Interviewer: The target is a bacterial NADPH:quinone reductase.

Target sequence: MRAVIINEYGDKNVLVEQELPKPEIKPNQVLVEVYATSVNPIDWKLRAGYLKQMLDWSFPIILGWDVAGKIVEIGSEVKNYQVGDEIFARPDTTAAGTYAEFTAVDEELLAKKPSNLTFEEAASIPLAGLTAWQCLVDNTKVKKGDKVLIQAGAGGVGSMAIQMAKHLGAYVATTASEKNEAYVKELGADEFINYRTQQFEDELSDYDAVIDTMGGDILNKSFQVLKPGGRLVTIAGQPDEALAEKHQVTASSYWLTPDGKQLSELGELLEKGTLKPQVGHVFDFSEEALQEAHELSETHHAKGKIVIKVK

Starting minibinder: MKELKKGFMHQVLSDGPIDPEAYVEFLERNGLDDKYILKALLKIKDPEEFATAASKAVLAYEKSQ

Structure prediction before any mutation:
């Protein structure tokens, strides 16, 4: 099979095309013919070797942990899927990722692809969609009438989080650049803060929840936005415990749990049109295209999701 | 111990850039409080070099426990 792999850690130029054997599947797995994958910040961070001391991976490494495609083989213990099924998934983070023509996926992580989505659209959802949903529903427990601040509303997680928070009945503020004002308002944002010309911590008060994707100084300033009893989640660092105590806020760092059942629930919302995929960039499947896609991801300014069309 | 390794992995897997100051404070709060090691980590400006050095410090600390 064709794959885009790394044989060493480094910058985007370590991404090279290589011919590899198809993956073998375990009894509880399916073999997926990859139609699309997507690029997430974890992809270039692991390419750069940020976790090389903690991972026992051997080269070549296939990156990518978002997939939409067709099942072409099932393991002996697979019960709920069959060959020819169209699926999407956030596979477990392994060295046999989704930058390839085929990938193995555990049955429990699968969901049926919504029939109204393209494979490109479906591949944009699993990681960012589950992250946004778990932050809003499982962590901060946003409910109807809550005021929610979503940092970086034009990003992959942010654009899903705006729509999900509106679906939950929240009042939504978001931060973005001026060029993205119309975009985030179209997603359903009730209030827009231009992060280049405004101080969101001076403009916003008495919020119920913050979804932070930026970390650092922005994360620390986000406590000022919350009322006592408010909830803060970050996917981009560690909350300051002294600030959380000072503001009487429940704050946590969060990383998504891959979950086929939750992904199936998101699939239902996508099929109804309650949530709309936010594909901002589409690249072909080649080493040059993946290098360009990683370069764009590393800017932290990609609009929506970066998708790779494999087939 | 488990919390220190888990917290480091969360920091690396996050969508944002690595924040060395926040992570060094996290390490200190969780028992890796060697001021020489923490000061050395804060001098690293390259994010990849920081992630590598911090990983080694966390793993060495876990083995010493």
């Amino acid at each position: 099979m064709r794959a885009v792999i790394i044989n060493e850690y480094g910058d985007k130029n370590v991404l090279v095309e290589q011919e590899l054997p198809k993956p073998e599947i375990k009894p509880n797995q399916v073999l997926v013919e990859v139609y699309a994958t997507s690029v997430n910040p974890i992809d270039w961070k692991l390419r750069a070797g940020y976790l090389k001391q903690m991972l026992d991976w051997s080269f070549p490494i296939i990156l990518g942990w978002d997939v939409a495609g067709k099942i072409v083989e099932i393991g002996s213990e697979v019960k709920n899927y069959q060959v020819g099924d169209e699926i999407f998934a956030r596979p477990d983070t392994t060295a046999a990722g989704t930058y390839a023509e085929f990938t193995a996926v555990d049955e429990e992580l699968l969901a049926k692809k919504p029939s109204n989505l393209t494979f490109e659209e479906a591949a944009s959802i699993p990681l960012a969609g589950l992250t946004a949903w778990q932050c809003l529903v499982d962590n901060t427990k946003v409910k109807k009438g809550d005021k929610v601040l979503i940092q970086a509303g034009a990003g992959g997680v942010g654009s899903m989080a705006i729509q999900m928070a509106k679906h939950l009945g929240a009042y939504v503020a978001t931060t973005a650049s001026e060029k993205n004002e119309a975009y985030v308002k179209e997603l359903g944002a009730d209030e827009f803060i231009n992060y280049r010309t405004q101080q969101f911590e001076d403009e916003l008060s008495d919020y119920d929840a913050v979804i932070d994707t930026m970390g650092g100084d922005i994360l620390n300033k986000s406590f000022q936005v919350l009322k006592p009893g408010g909830r803060l989640v970050t996917i981009a660092g560690q909350p300051d415990e002294a600030l959380a105590e000072k503001h009487q806020v429940t704050a946590s760092s969060y990383w998504l749990t891959p979950d086929g059942k939750q992904l199936s629930e998101l699939g239902e919302l996508l099929e109804k049109g309650t949530l709309k995929p936010q594909v901002g960039h589409v690249f072909d499947f080649s080493e040059e295209a993946l290098q360009e896609a990683h370069e764009l991801s590393e800017t932290h300014h990609a609009k929506g999701k970066i998708v790779i069309k494999v087939k | 111990m488990k919390e220190l390794k888990k917290g480091f992995m969360h920091q690396v897997l996050s969508d944002g850039p690595i924040d060395p100051e926040a992570y060094v404070e996290f390490l200190e709060r969780n028992g890796l409080d060697d001021k020489y090691i923490l000061k050395a980590l804060l001098k690293i400006k390259d994010p990849e070099e920081f992630a590598t050095a911090a990983s080694k410090a966390v793993l060495a600390y876990e083995k010493s426990q």

Designer: All structures and outcomes here are model predictions, untested by experiment.

Interviewer: The first trial is G7→A/P17→I/R29→L, in the binder's first helix, a loop and its second helix. The starting design has no reliable placement on the target, so the old contacts are unknown. What is the expected effect on binding?

Designer: Little or none is expected. None of the new residues holds a consistent contact, and the starting design remains the parent.

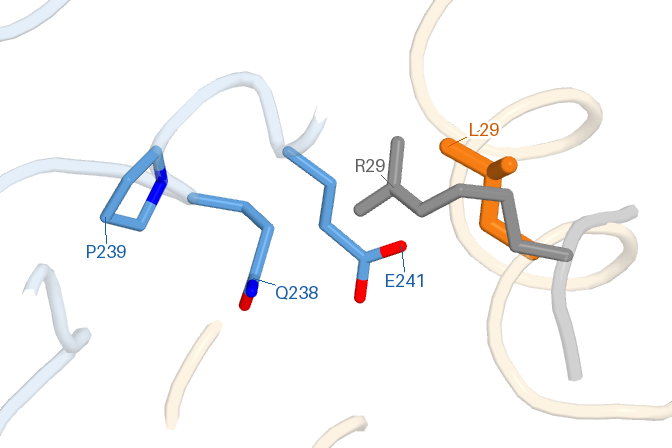
R29→L near target Q238, P239 and E241, with the old side chain gray, the new one orange and target residues blue. Dashes in these pictures mark polar contacts in a single prediction; only those that persist from model to model count as bonds in the text.

Interviewer: How does K5→W/S14→V, in the first helix and the loop, affect the favourability of binding?

Designer: It goes down in the prediction. The binder still has no dependable placement, so contacts cannot explain why. The parent stays.

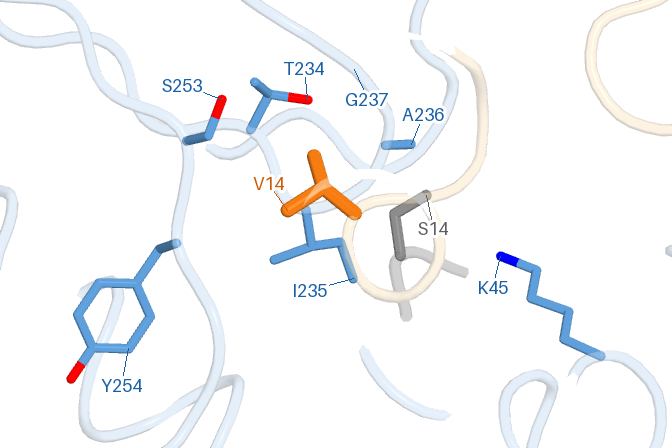
S14→V with target K45, I235, A236 and G237.

Interviewer: Would E48→N, in the binder's fourth helix, tighten or loosen the grip?

Designer: Loosen it, the model predicts. The docking is too uncertain before and after to suggest a reason, and the mutation is dropped.

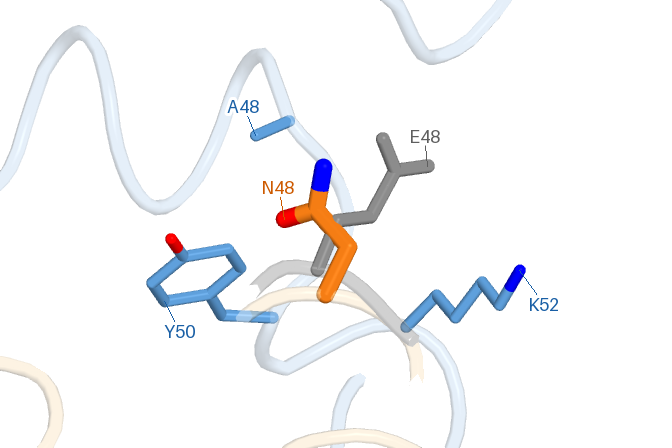
E48→N with target A48, Y50 and K52.

Interviewer: What does A22→S, in the second helix of that same parent, do to affinity?

Designer: It raises predicted affinity, giving a new parent. The serine has no stable contact with the target, so the cause is unclear.

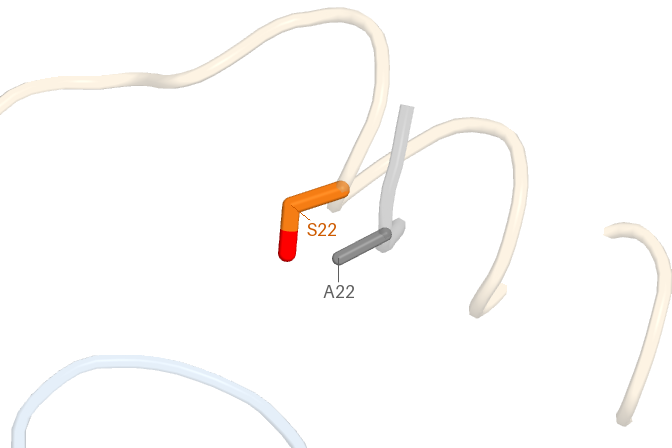
A22→S, with no target residue near enough to draw.

Interviewer: In this parent, binder H10 rests against target W255, while binder E48 touches target Y50 and forms a salt bridge with K52. Is H10→E/E48→L a gain-of-binding variant?

Designer: Yes, it is predicted to gain binding, and both mutations carry forward. E10 still meets W255, and L48 lies against target G49 and Y50. Nonpolar contact with the tyrosine may outweigh the lost salt bridge, though either mutation could be responsible.

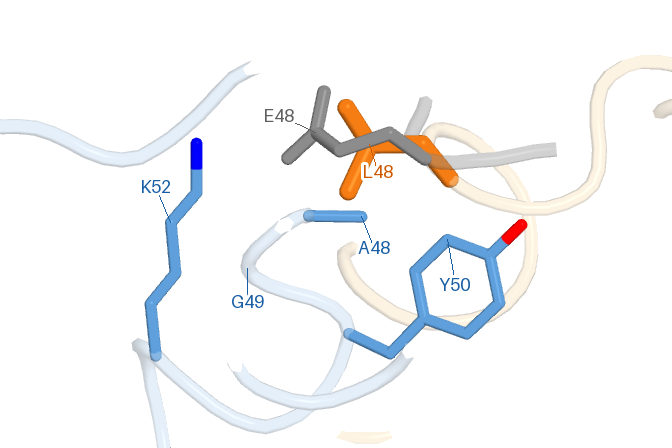
E48→L with target A48, G49, Y50 and K52.

Interviewer: Can I order L48→N, replacing that leucine on target G49 and Y50, without worrying about losing binding?

Designer: No, predicted binding drops, so leucine stays. Asparagine touches Y50 and hydrogen-bonds to the backbone of target A48, but loses G49. This patch probably prefers a hydrophobic partner, since a new hydrogen bond must repay the cost of shedding water.

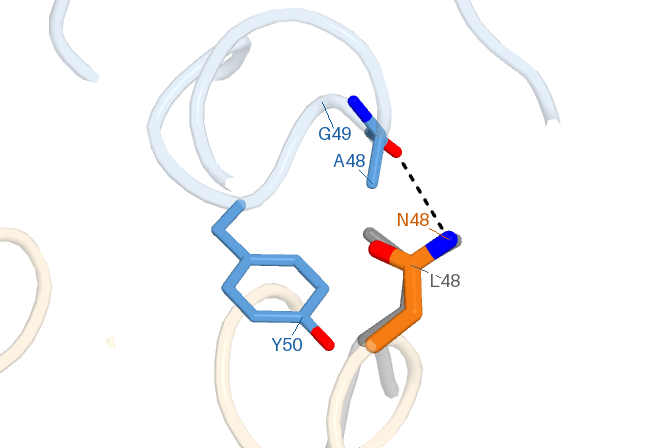
L48→N with target A48, G49 and Y50.

Interviewer: Binder G16, in the loop, hydrogen-bonds through its backbone to target K45. What should I expect from G16→S?

Designer: It is expected to diminish binding, and glycine is retained. Serine keeps that bond and reaches target A236, but binder D15 loses its backbone-to-backbone hydrogen bond with target I235. Even a small side chain may push the loop out of alignment.

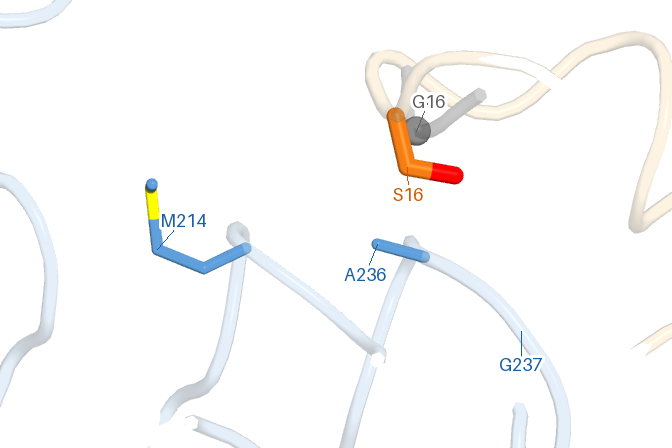
G16→S with target M214, A236 and G237.

Interviewer: Binder E10 sits on target W255, G16 bonds to K45, and P17 grazes M214. How does E10→Y/G16→P/P17→L affect the favourability of binding?

Designer: It falls sharply in the model, so the parent stands. Y10 stays on W255, P16 touches A236, and L17 has no lasting contact. The target's K45 trades its bonds to binder residues 14 and 16 for bonds to 13 and 15, while D15 loses its I235 bond and its contact with target P41. Rigid proline may distort the loop, but this trial cannot separate the mutations.

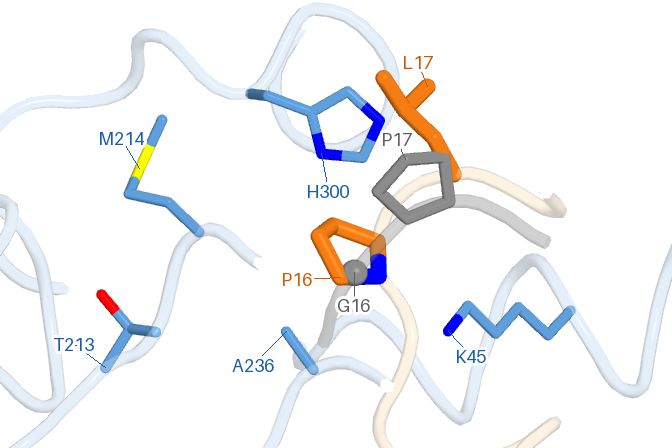
G16→P/P17→L with target K45, M214 and A236.

Interviewer: Binder T52, in the fourth helix, leans on target Q53. Would T52→D tighten or loosen the grip?

Designer: Neither, by the prediction, so threonine remains. Aspartate adds a hydrogen bond to Q53 and binder D15 gains target A236, but binder L59 loses contact with Q53. These changes may cancel.

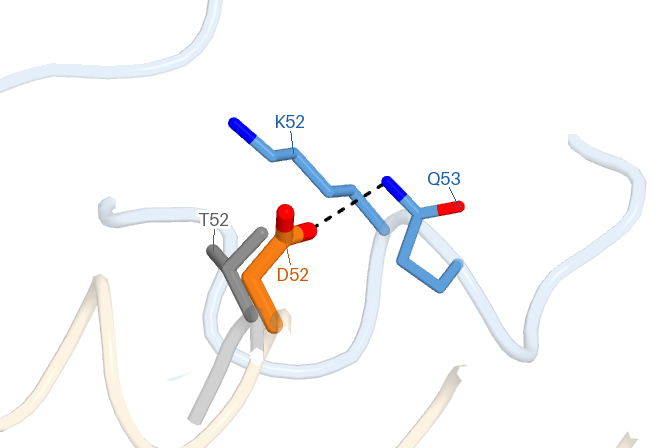
T52→D with target K52 and Q53.

Interviewer: Binder S14 touches target A236 and bonds through its backbone to K45. In the second helix, Y23 has no regular partner and F26 meets target Q238. What does S14→G/Y23→F/F26→L do to affinity?

Designer: Predicted affinity rises, and this becomes the parent. G14 keeps the K45 bond, F23 still has no regular partner, and L26 only brushes Q238, which binder R29 now contacts. Glycine may ease the loop's fit, or the smaller leucine may make room for R29; no mutation is isolated.

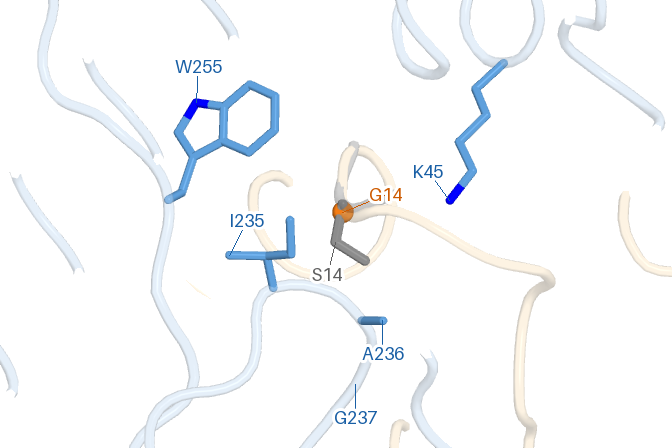
S14→G with target K45, I235, A236 and W255.

Interviewer: Binder E25, also in the second helix, sits near target D240, another negative charge. Does E25→L count as a gain-of-binding variant?

Designer: Yes, the model predicts a gain, and it is kept. Leucine settles against target Q238 and D240, and binder S22 now hydrogen-bonds to the Q238 backbone. Removing the repulsion probably lets the helix sit more snugly.

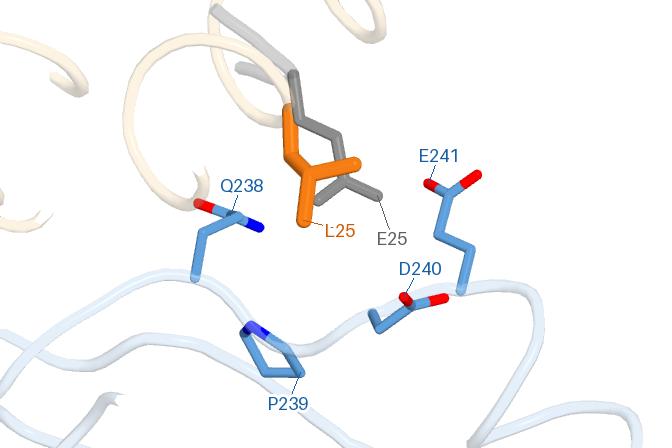
E25→L with target Q238, P239, D240 and E241.

Interviewer: Binder L13, in the first helix, nestles among target I42, L46, L51 and W255. L26 contacts Q238. R29 also touches Q238, hydrogen-bonds to the P239 backbone and forms a salt bridge with E241. Is L13→G/L26→A/R29→Q safe to order?

Designer: No, predicted binding drops steeply, and the parent is unchanged. G13 only skims I42 and W255, and binder E10 leaves W255. A26 still meets Q238, and Q29 hydrogen-bonds to the P239 and E241 backbones, without the salt bridge. Emptying the hydrophobic pocket and losing the charge pair plausibly both contribute.

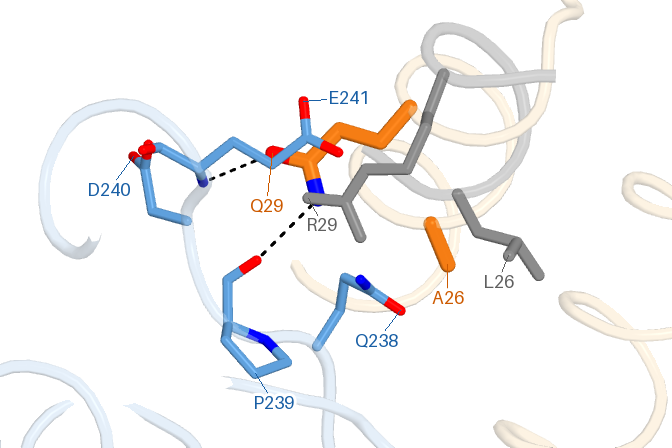
R29→Q/L26→A with target Q238, P239, D240 and E241.

Interviewer: Binder I18, in the loop, touches target Y50. L59, in the fourth helix, touches Q53 and M54, and R29 has the contacts just described. What is the expected effect of I18→V/R29→L/L59→M?

Designer: It is expected to weaken binding, so none carries forward. V18 and M59 keep the same partners, but L29 hardly reaches Q238 or E241. Losing arginine's salt bridge and hydrogen bond is the likeliest cause, though not isolated. R29→L was also in the neutral first trial, when there was no settled interface to disrupt.

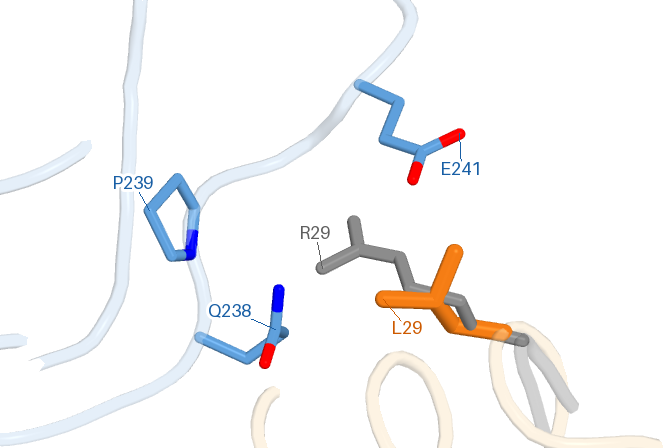
R29→L with target Q238, P239 and E241.

Interviewer: Binder A51, in the fourth helix, rests on target Y50. How does A51→T affect the favourability of binding?

Designer: It goes up in the prediction, making this the parent. Threonine keeps the contact and adds a hydrogen bond to the Y50 backbone. It probably suits the site by offering both a methyl group and a hydroxyl.

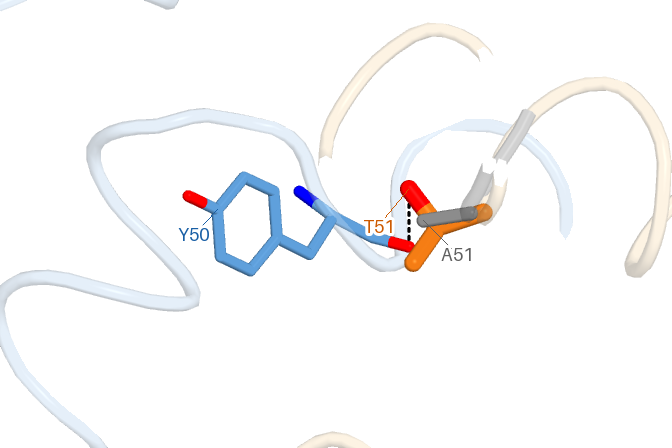
A51→T with target Y50.

Interviewer: Binder G14 bonds to target K45, D15 lies against I235 and pairs with its backbone, and L25 covers Q238 and D240. Would G14→M/D15→I/L25→F tighten or loosen the grip?

Designer: Loosen it greatly, the model predicts, and the binder no longer has a reliable placement. Bulkier side chains may crowd the loop, but there are no trustworthy contacts to confirm that. The parent stays.

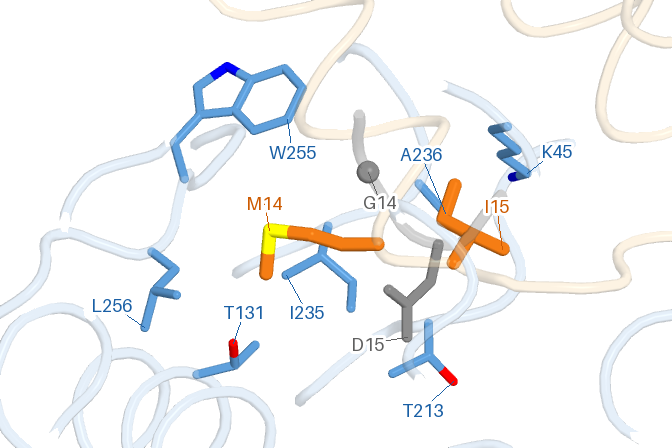
D15→I/G14→M with target K45, I235, A236 and W255.

Interviewer: Which design is best overall?

Designer: The one carrying H10→E/S14→G/A22→S/Y23→F/E25→L/F26→L/E48→L/A51→T. It is predicted to bind far better than the start, with a confidently modelled interface.

Final sequence: MKELKKGFMEQVLGDGPIDPESFVLLLERNGLDDKYILKALLKIKDPLEFTTAASKAVLAYEKSQ

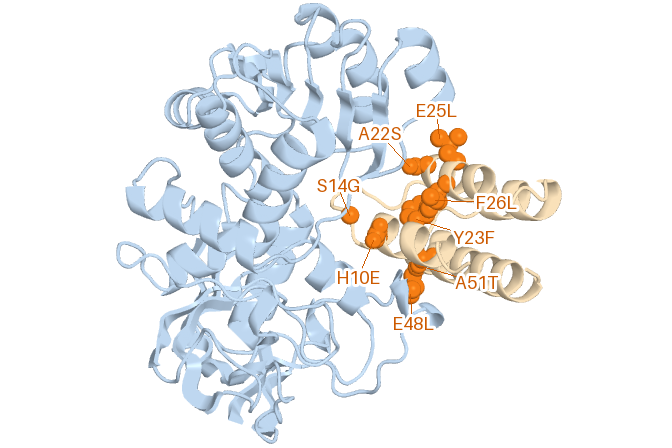
The final complex, with the target pale blue, the binder pale orange and side chains that differ from the start as orange spheres.

Interviewer: What does this target want from a binder?

Designer: The predictions favor a hydrophobic first helix, with binder L13 among target I42, L46, L51 and W255, and F8 and M9 on target L51 and M54. In the loop they favor glycines at 14 and 16, whose backbones bond to target K45, with D15 pairing with the I235 backbone.

In the second helix, they favor serine at 22 by target Q238, leucine at 25 beside D240, and arginine at 29 opposite E241. In the fourth, they favor leucine at 48 and threonine at 51 against target Y50.

They disfavor a side chain at binder position 16, a negative charge at 25, asparagine at 48 and, on the weaker evidence of combined mutations, bulk at 14 or loss of L13 or R29.